# Antibody Fv variants against a MORN repeat protein

The target is a MORN repeat variant from Mobiluncus mulieris: MKTIDGNREVSYYDTGQVQHESWWYCGHFHRIDGPAVINYDQNGHVRSKQWYRYGLLHREDGPALTLYDKDGQVASEAWFKNGILTTPTLDPTSVR

The starting design is an antibody Fv: VH: QITLKESGPTLVKPTQTLTLTCTFSGFSLSFNGPPVSWIRQPPGKALEWLASIDFLDDKFYNPSLKSRLTVTKDTSKNQVVLTMTNMDPVDTATYYCARFEGTYLDYWGQGTLVTVSS VL: DIQMTQSPSSLSTSVGDRVTITCRASQDRSDVLAWYQQKPGKAPKLLIYDATTLQSGVASRFSGSGSGTDFTFTISSLQPEDVATYFCQQKYFSRITFGQGTKLEIK

The predicted pose of the binder on its target:
């Protein structure tokens, strides 16, 4: 069964560079195969990525929120499932 | 108890910059908090959305006014600030801040009337 | 951008009457529509969201119906305290637009 994906909206700096990308379904942030929100600085570098399902921060295979410093390094991460902060799950095969 | 309250000048001269502060309680923007929006209403006219900001500092602006608007937040003070440049008499309105739940605004401030005249 | 056309612009009727107000969206909005009540000098109050869902604490005489482009707000039996302006609101992507309002009075 195919899940419905969100539609892209883009905003720009006065210079014409992309400032913000967001994906929406029925007025909620939503995207299946990637971040539903991406923020950029004026040089085109990614500053944040956020994963959403139907308006709730959510990601199965990594952090639903990643913030980057101006050098492109990860400054902060947070995991969410259905809007609830979680901790990363350890690989079960390493516990055997 | 969720409340929002707008504060700032009630009289502004043409060309000046308006700065309004929304102070709220009973919720926060610090963690997974609902977005806060600014809406205005000229006397006897329809409501017009201006800007929104969420807890992750995502900012959205009415495209027809984007060049004049800046929205910021101070999460530790439970405040959201709207700046609107180059004010004109047609910008005379009651300015509201409101809390956003999904696709609708469930709590509103009382509003503040801003008059733009010489 | 989505235009919301609300009708009528004003309405005068009697206590106990059924009141019907409509909003038409310039394109399909699914159920993304809310209805607000605004009394003079007051902030708007949310009555209905998602086109048909009554907000907690709102009287059951208020109801909403419709989807897509045509939405209806109904007061089943008008009460004196219902004198107000009523308006709809939709959200498309990040953008919020409101209907121009219907001023409701009791004659």
């Amino acid at each position: 069964m195919k899940t419905i994906d969100g539609n892209r909206e883009v905003s720009y700096y006065d210079t014409g560079q992309v400032q913000h990308e967001s994906w929406w379904y029925c007025g909620h942030f939503h995207r299946i195969d990637g971040p539903a929100v991406i923020n950029y600085d004026q040089n085109g570098h990614v500053r944040s990525k956020q994963w959403y399902r139907y308006g709730l921060l959510h990601r199965e295979d990594g952090p639903a929120l990643t913030l980057y410093d101006k050098d492109g390094q990860v400054a902060s991460e947070a995991w969410f499932k259905n809007g609830i902060l979680t901790t990363p799950t350890l690989d079960p095969t390493s516990v055997r | 108890q969720i409340t929002l309250k707008e504060s700032g000048p009630t009289l502004v001269k043409p060309t000046q910059t308006l700065t309004l502060t929304c102070t709220f309680s009973g919720f926060s923007l610090s963690f997974n908090g609902p977005p806060v929006s600014w809406i205005r209403q000229p006397p006897g006219k329809a409501l017009e959305w201006l800007a929104s900001i969420d807890f992750l500092d995502d900012k959205f602006y009415n495209p027809s006014l984007k060049s004049r608007l800046t929205v910021t937040k101070d999460t530790s003070k439970n405040q959201v600030v709207l700046t609107m440049t180059n004010m004109d008499p047609v910008d005379t309105a009651t300015y509201y801040c409101a809390r956003f739940e999904g696709t609708y605004l469930d709590y509103w401030g009382q509003g503040t009337l801003v008059t733009v005249s010489s | 951008d989505i235009q919301m056309t609300q009708s009528p612009s004003s309405l005068s009727t009697s206590v106990g009457d059924r009141v019907t107000i409509t909003c038409r969206a310039s394109q399909d909005r699914s159920d993304v529509l809310a209805w607000y009540q605004q009394k003079p000098g007051k902030a708007p109050k949310l009555l209905i969201y998602d086109a048909t869902t009554l907000q907690s604490g709102v009287a059951s005489r208020f109801s909403g119906s419709g989807s897509g482009t045509d939405f209806t707000f109904t007061i089943s039996s008008l009460q004196p305290e219902d004198v107000a302006t009523y308006f709809c609101q939709q959200k498309y992507f990040s953008r919020i637009t409101f209907g121009q309002g219907t001023k409701l009075e009791i004659k």

The site includes the target's strand residues Glu9, His20, Trp24, Asn39, Gln50 and Leu65, and loops carrying Cys26 to Phe29, Leu57, Phe80 and Gly83. Binder residues are marked HC (heavy chain) or LC (light chain) and numbered sequentially along each chain. Unmarked residues belong to the target. All structures and binding changes here are computed, not measured in the lab.

## Variant 1

The mutations are tyrosine in place of HC Phe31, which rests against Phe80 and Leu85, and phenylalanine in place of LC Val32, which touches Cys26. The variant scores far below the start, with no reliable pose. Both side chains grow, so crowding is possible at either.

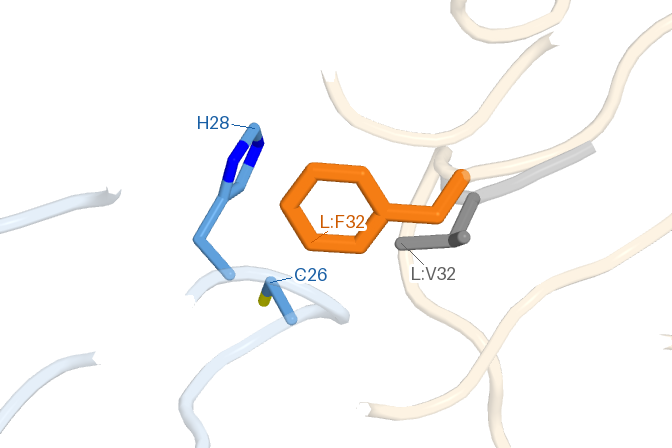
Phenylalanine in place of LC Val32 near Cys26 and His28, overlaid on the earlier pose, with the old side chain gray, the new one orange and target residues blue. Only one of the repeated predictions is pictured each time, with dashes for its possible hydrogen bonds; only those that persist from model to model count as bonds in the text.

## Variant 2

This variant has lysine in place of HC Asp54, which grazes Phe29, and arginine in place of LC Phe93, which contacts Asn7, Arg8, Glu9 and Trp24. Computed binding goes down, and the binder's placement is uncertain. Added positive charge may be unwelcome at either position.

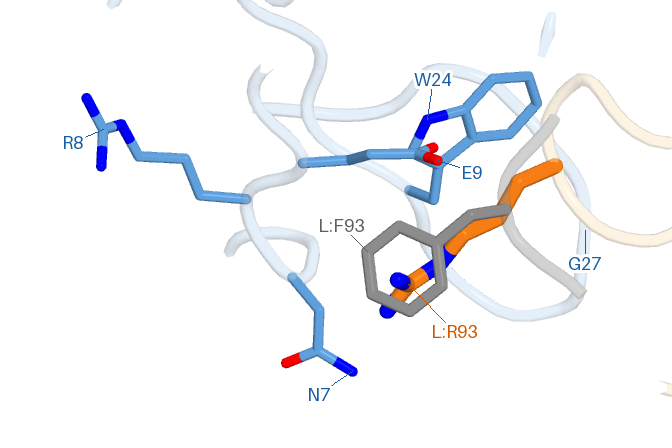
Arginine in place of LC Phe93, with Asn7, Arg8, Glu9 and Trp24.

## Variant 3

Leucine goes in place of HC Phe60, whose ring meets His20, Trp24 and Phe29, and asparagine in place of LC Ser94, which hydrogen-bonds to Glu9 and touches Trp24. The predicted loss is large, and no dependable pose emerges. Lost aromatic packing or extra bulk beside Glu9 could be responsible.

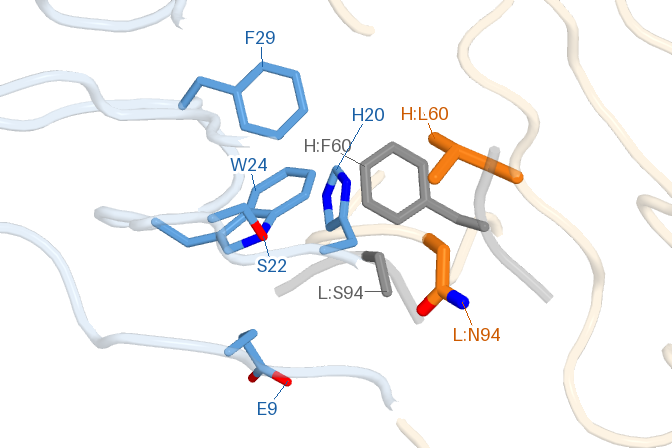
Leucine in place of HC Phe60 and asparagine in place of LC Ser94, with Glu9, His20, Trp24 and Phe29.

## Variant 4

Here tyrosine stands in place of HC Asn32, which hydrogen-bonds to the Gly83 backbone, and leucine in place of HC Asp58, which bonds to Asn39 and Gln50. The modelled interaction gets weaker and its geometry is unclear. Either mutation may remove useful hydrogen bonds.

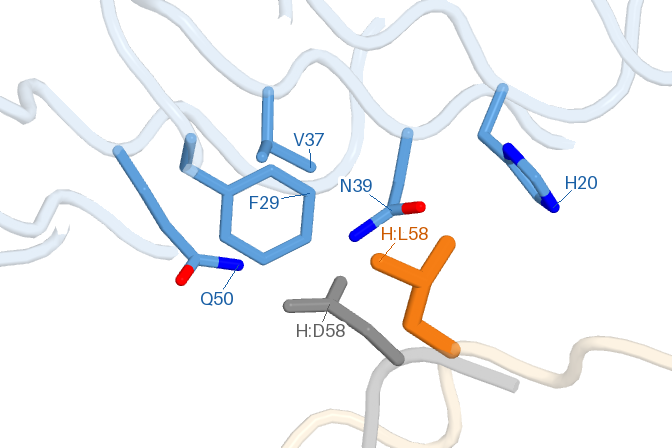
Leucine in place of HC Asp58, with His20, Asn39 and Gln50.

## Variant 5

Alanine in place of HC Leu56 shortens a side chain lying against Gln50, Leu57 and Leu65, while tyrosine in place of HC Asp58 enlarges the partner of Asn39 and Gln50. The pair scores below the start. With no trustworthy pose, lost packing and crowding both remain plausible.

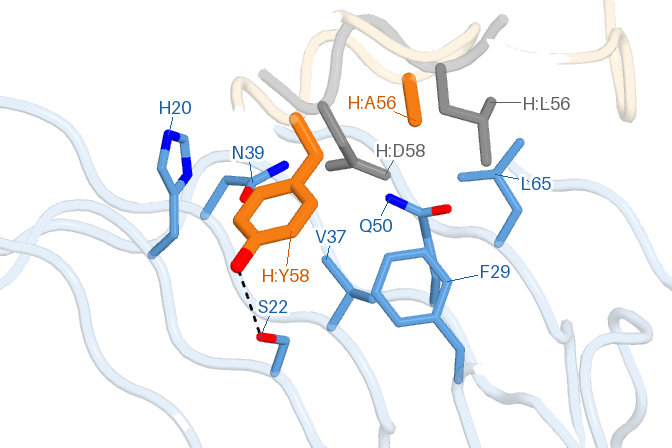
Alanine in place of HC Leu56 and tyrosine in place of HC Asp58, with Asn39, Gln50 and Leu65.

## Variant 6

The only mutation is histidine in place of HC Phe31, the neighbour of Phe80 and Leu85. Computed binding drops sharply, leaving the pose unresolved. A smaller, more polar ring probably suits this hydrophobic patch poorly.

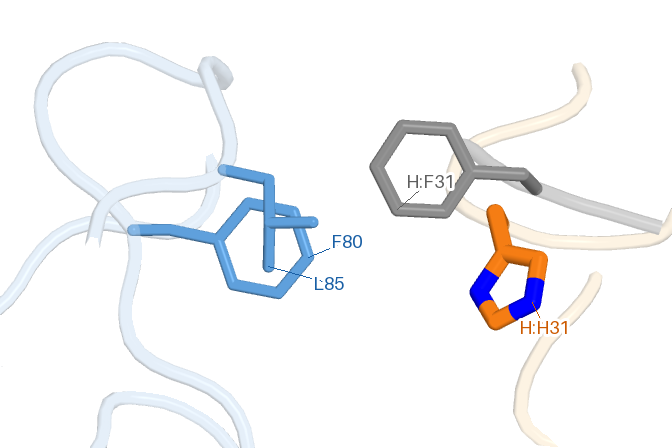
Histidine in place of HC Phe31, overlaid on the earlier pose beside Phe80 and Leu85.

## Variant 7

Threonine in place of LC Phe93 removes the ring that contacts Asn7, Arg8, Glu9 and Trp24. The variant scores above the start and becomes the running best. The threonine touches Glu9 and Trp24 and hydrogen-bonds to Glu9, suggesting that a compact polar residue suits this largely polar spot. Elsewhere, HC Phe31 loses contact with Leu85, and HC Phe55 with Leu57.

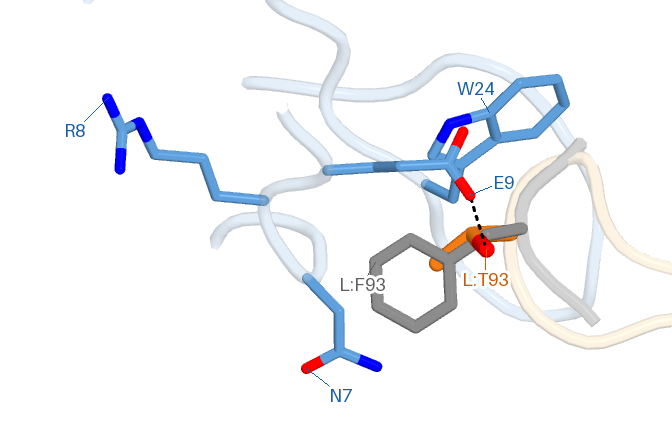
Threonine in place of LC Phe93, with Asn7, Arg8, Glu9 and Trp24.

## Variant 8

Next is arginine in place of HC Phe60, which sits among His20, Trp24 and Phe29. The result is a large predicted loss, without a settled pose. A flexible, charged side chain is probably a poor substitute for a ring in this aromatic cluster.

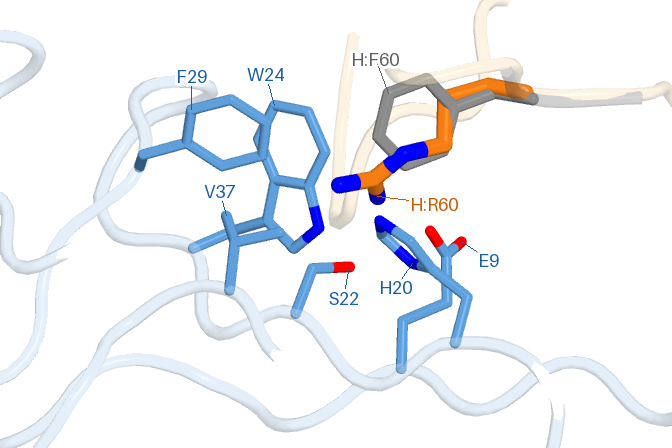
Arginine in place of HC Phe60, overlaid on the earlier pose near His20, Trp24 and Phe29.

## Variant 9

Serine in place of LC Thr93 takes a methyl group from the residue touching Glu9 and Trp24. The modelled interaction gets much weaker, and the binder cannot be placed reliably. Since serine keeps the hydroxyl, threonine's branched shape seems to matter, perhaps for packing or loop conformation.

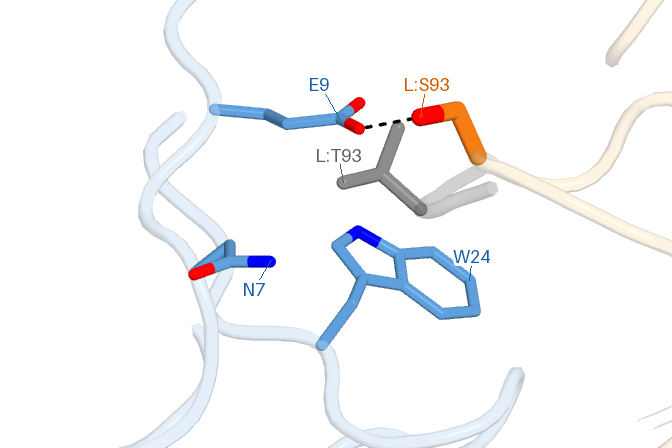
Serine in place of LC Thr93, with Asn7, Glu9 and Trp24.

## Variant 10

This variant combines tyrosine in place of HC Phe31, now touching only Phe80, with isoleucine in place of LC Arg29, which has no stable target contact. Computed binding goes up substantially, and both mutations carry forward.

HC Tyr31 lies against Phe80 and Leu85 and hydrogen-bonds to the Leu85 backbone, while LC Ile29 makes no steady contact. LC Tyr92 gains contacts with Cys26 and Gly27, and LC Ser94 a backbone hydrogen bond to Glu9. LC Thr93 loses its hold on Glu9, and HC Lys66 its bond to Gln19. The tyrosine's added bond is a plausible cause, though an indirect effect of LC Ile29 cannot be excluded. Variant 1's loss may therefore reflect LC Phe32 or the different background.

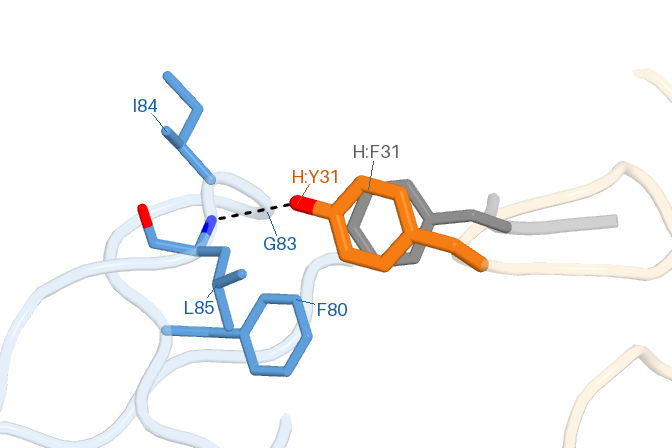
Tyrosine in place of HC Phe31, with Phe80, Gly83, Ile84 and Leu85.

## Variant 11

Asparagine goes in place of HC Asp58, currently hydrogen-bonded to His20, Asn39 and Gln50, and threonine in place of LC Tyr92, which touches Cys26 and bonds backbone to backbone with Gly27. A predicted gain makes this the running best.

HC Asn58 keeps the Asn39 and Gln50 bonds and rests against His20, and LC Thr92 retains the Gly27 bond. HC Leu56 picks up Leu57, while LC Ser94 loses its backbone bond to Glu9. A neutral amide may fit better beside nonpolar Phe29 and Val37, but neither mutation is tested alone.

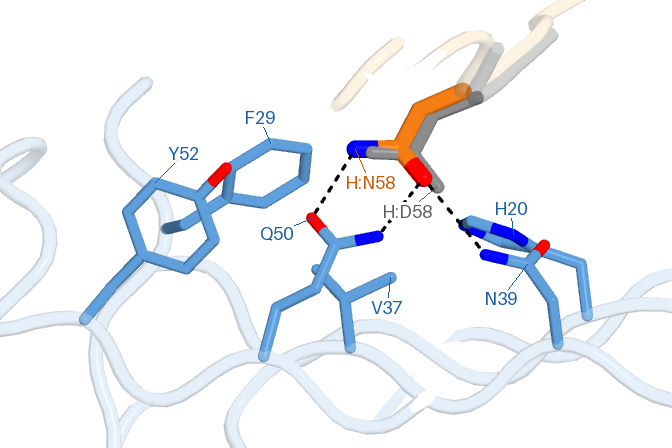
Asparagine in place of HC Asp58, with His20, Phe29, Val37, Asn39 and Gln50.

## Variant 12

The mutations are asparagine in place of HC Gly102, which just brushes His28, and histidine in place of LC Thr92, the backbone partner of Gly27. Computed binding is essentially unchanged, so the running best stays. HC Asn102 packs against His28, the Gly27 bond persists, and LC Thr93 bonds to Glu9 again. The added contacts bring no evident benefit.

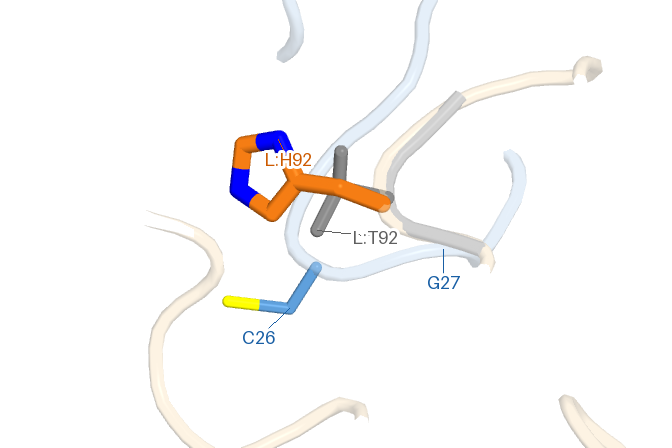
Histidine in place of LC Thr92, with Cys26 and Gly27.

## Variant 13

Leucine in place of HC Asn58 alters the partner of His20, Asn39 and Gln50, and tyrosine in place of LC Ser94 that of Glu9 and Trp24. The variant scores far below the running best. In a shifted pose, the leucine meets His20, Phe29 and Val37, and the tyrosine Glu9 and Trp24. Both positions lose their hydrogen bonds, which packing apparently cannot replace.

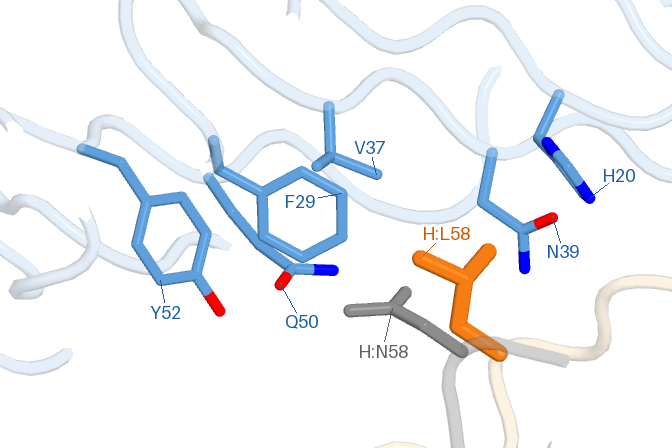
Leucine in place of HC Asn58, with His20, Phe29, Val37, Asn39 and Gln50.

## Variant 14

This variant has asparagine in place of HC Phe55, which leans on Leu57, and threonine in place of HC Leu56, which contacts Gln50, Leu57 and Leu65. The modelled interaction weakens greatly. The binder shifts, HC Asn55 finds no lasting partner, and HC Thr56 keeps only Leu65. Smaller polar residues probably cover the target's leucines poorly.

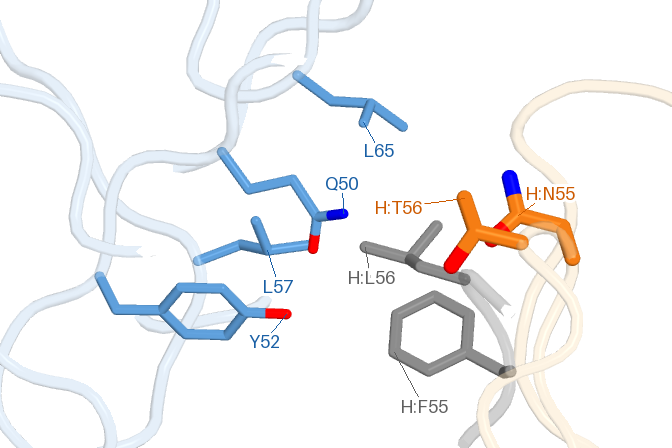
Asparagine in place of HC Phe55 and threonine in place of HC Leu56, with Gln50, Leu57 and Leu65.

## Variant 15

Tyrosine goes in place of LC Thr92, which bonds to Gly27, and glycine in place of LC Thr93, now only skimming Glu9, Trp24 and Gly27. Computed binding goes down. LC Tyr92 hydrogen-bonds to Asn7 instead of Gly27, and LC Gly93 forms a backbone bond with Cys26. Tyrosine held the Gly27 bond earlier, so glycine's flexibility may be rearranging the loop, although its effect is not isolated.

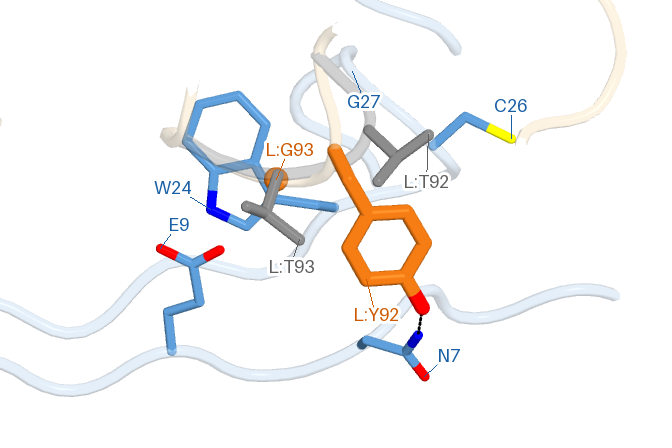
Tyrosine in place of LC Thr92 and glycine in place of LC Thr93, with Asn7, Cys26 and Gly27.

## Variant 16

Histidine in place of HC Asn32, which bonds to the Gly83 backbone, accompanies valine in place of HC Phe60, which contacts His20, Trp24 and Phe29. A large predicted loss follows. The histidine touches the target's Leu56, Leu57 and Gly83 without the hydrogen bond, and the valine reaches only Trp24. Either missing interaction could account for the drop.

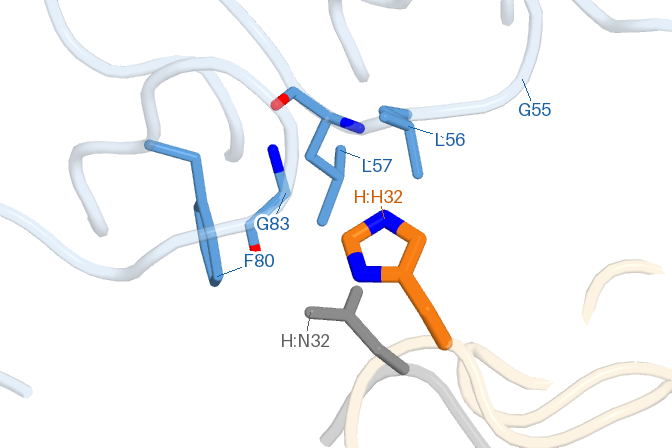
Histidine in place of HC Asn32, with the target's Leu56, Leu57 and Gly83.

## Variant 17

Valine goes in place of LC Thr93, in light contact with Glu9, Trp24 and Gly27, and leucine in place of LC Ser94, which bonds to Glu9 and touches Trp24. The pair scores far below the running best and has no credible pose. Removing both hydroxyls may leave charged Glu9 without a polar partner here.

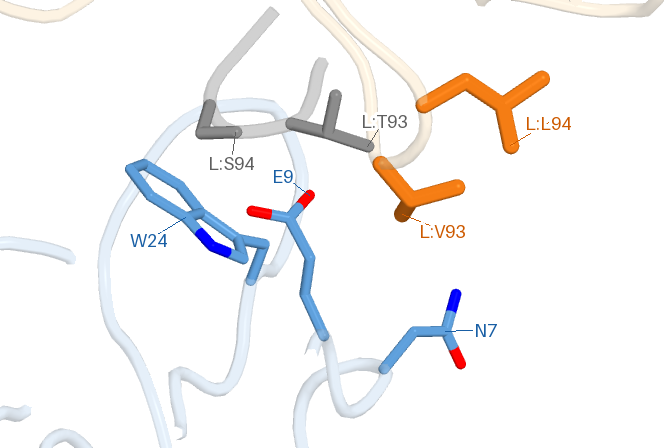
Valine in place of LC Thr93 and leucine in place of LC Ser94, overlaid on the earlier pose near Asn7, Glu9 and Trp24.

## The resulting design

Variant 11 is the overall best: VH: QITLKESGPTLVKPTQTLTLTCTFSGFSLSYNGPPVSWIRQPPGKALEWLASIDFLDNKFYNPSLKSRLTVTKDTSKNQVVLTMTNMDPVDTATYYCARFEGTYLDYWGQGTLVTVSS VL: DIQMTQSPSSLSTSVGDRVTITCRASQDISDVLAWYQQKPGKAPKLLIYDATTLQSGVASRFSGSGSGTDFTFTISSLQPEDVATYFCQQKTTSRITFGQGTKLEIK

It carries HC Tyr31, HC Asn58, LC Ile29, LC Thr92 and LC Thr93. It scores far above the start, and its interface is predicted with confidence.

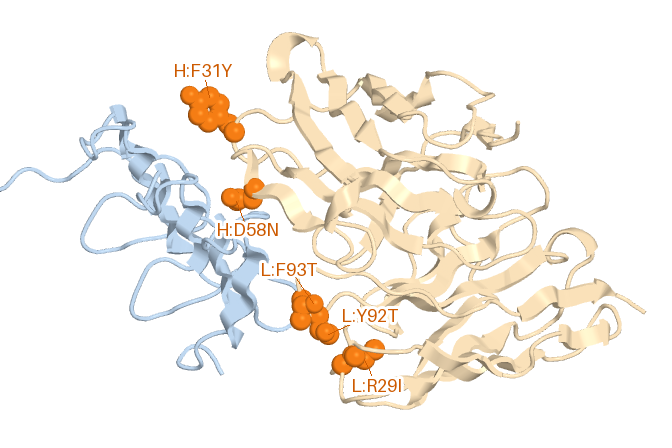
The final complex, with the target pale blue, the binder pale orange and side chains that differ from the start as orange spheres.

## What this target wants

The predictions favor an aromatic ring at HC 60 against His20, Trp24 and Phe29, and sizeable hydrophobic residues at HC 55 and 56 over Leu57 and Leu65. Around these, they favor compact hydrogen-bonding residues: HC Asn58 for Asn39 and Gln50, HC Asn32 for the Gly83 backbone, and LC Ser94 for Glu9. Apart from HC 60, these preferences rest on paired mutations.

Threonine is favored at LC 93 despite its slight final contact. HC Tyr31 comes with a large predicted gain alongside LC Ile29, though neither is among the final design's main contacts. LC 92 holds Gly27 through its backbone and appears more tolerant of substitution.

The predictions argue against histidine at HC 31, arginine or smaller aliphatic residues at HC 60, and shrinking LC Thr93. They also disfavor trading the hydrogen bonds at HC 32, HC 58 and LC 94 for bulk.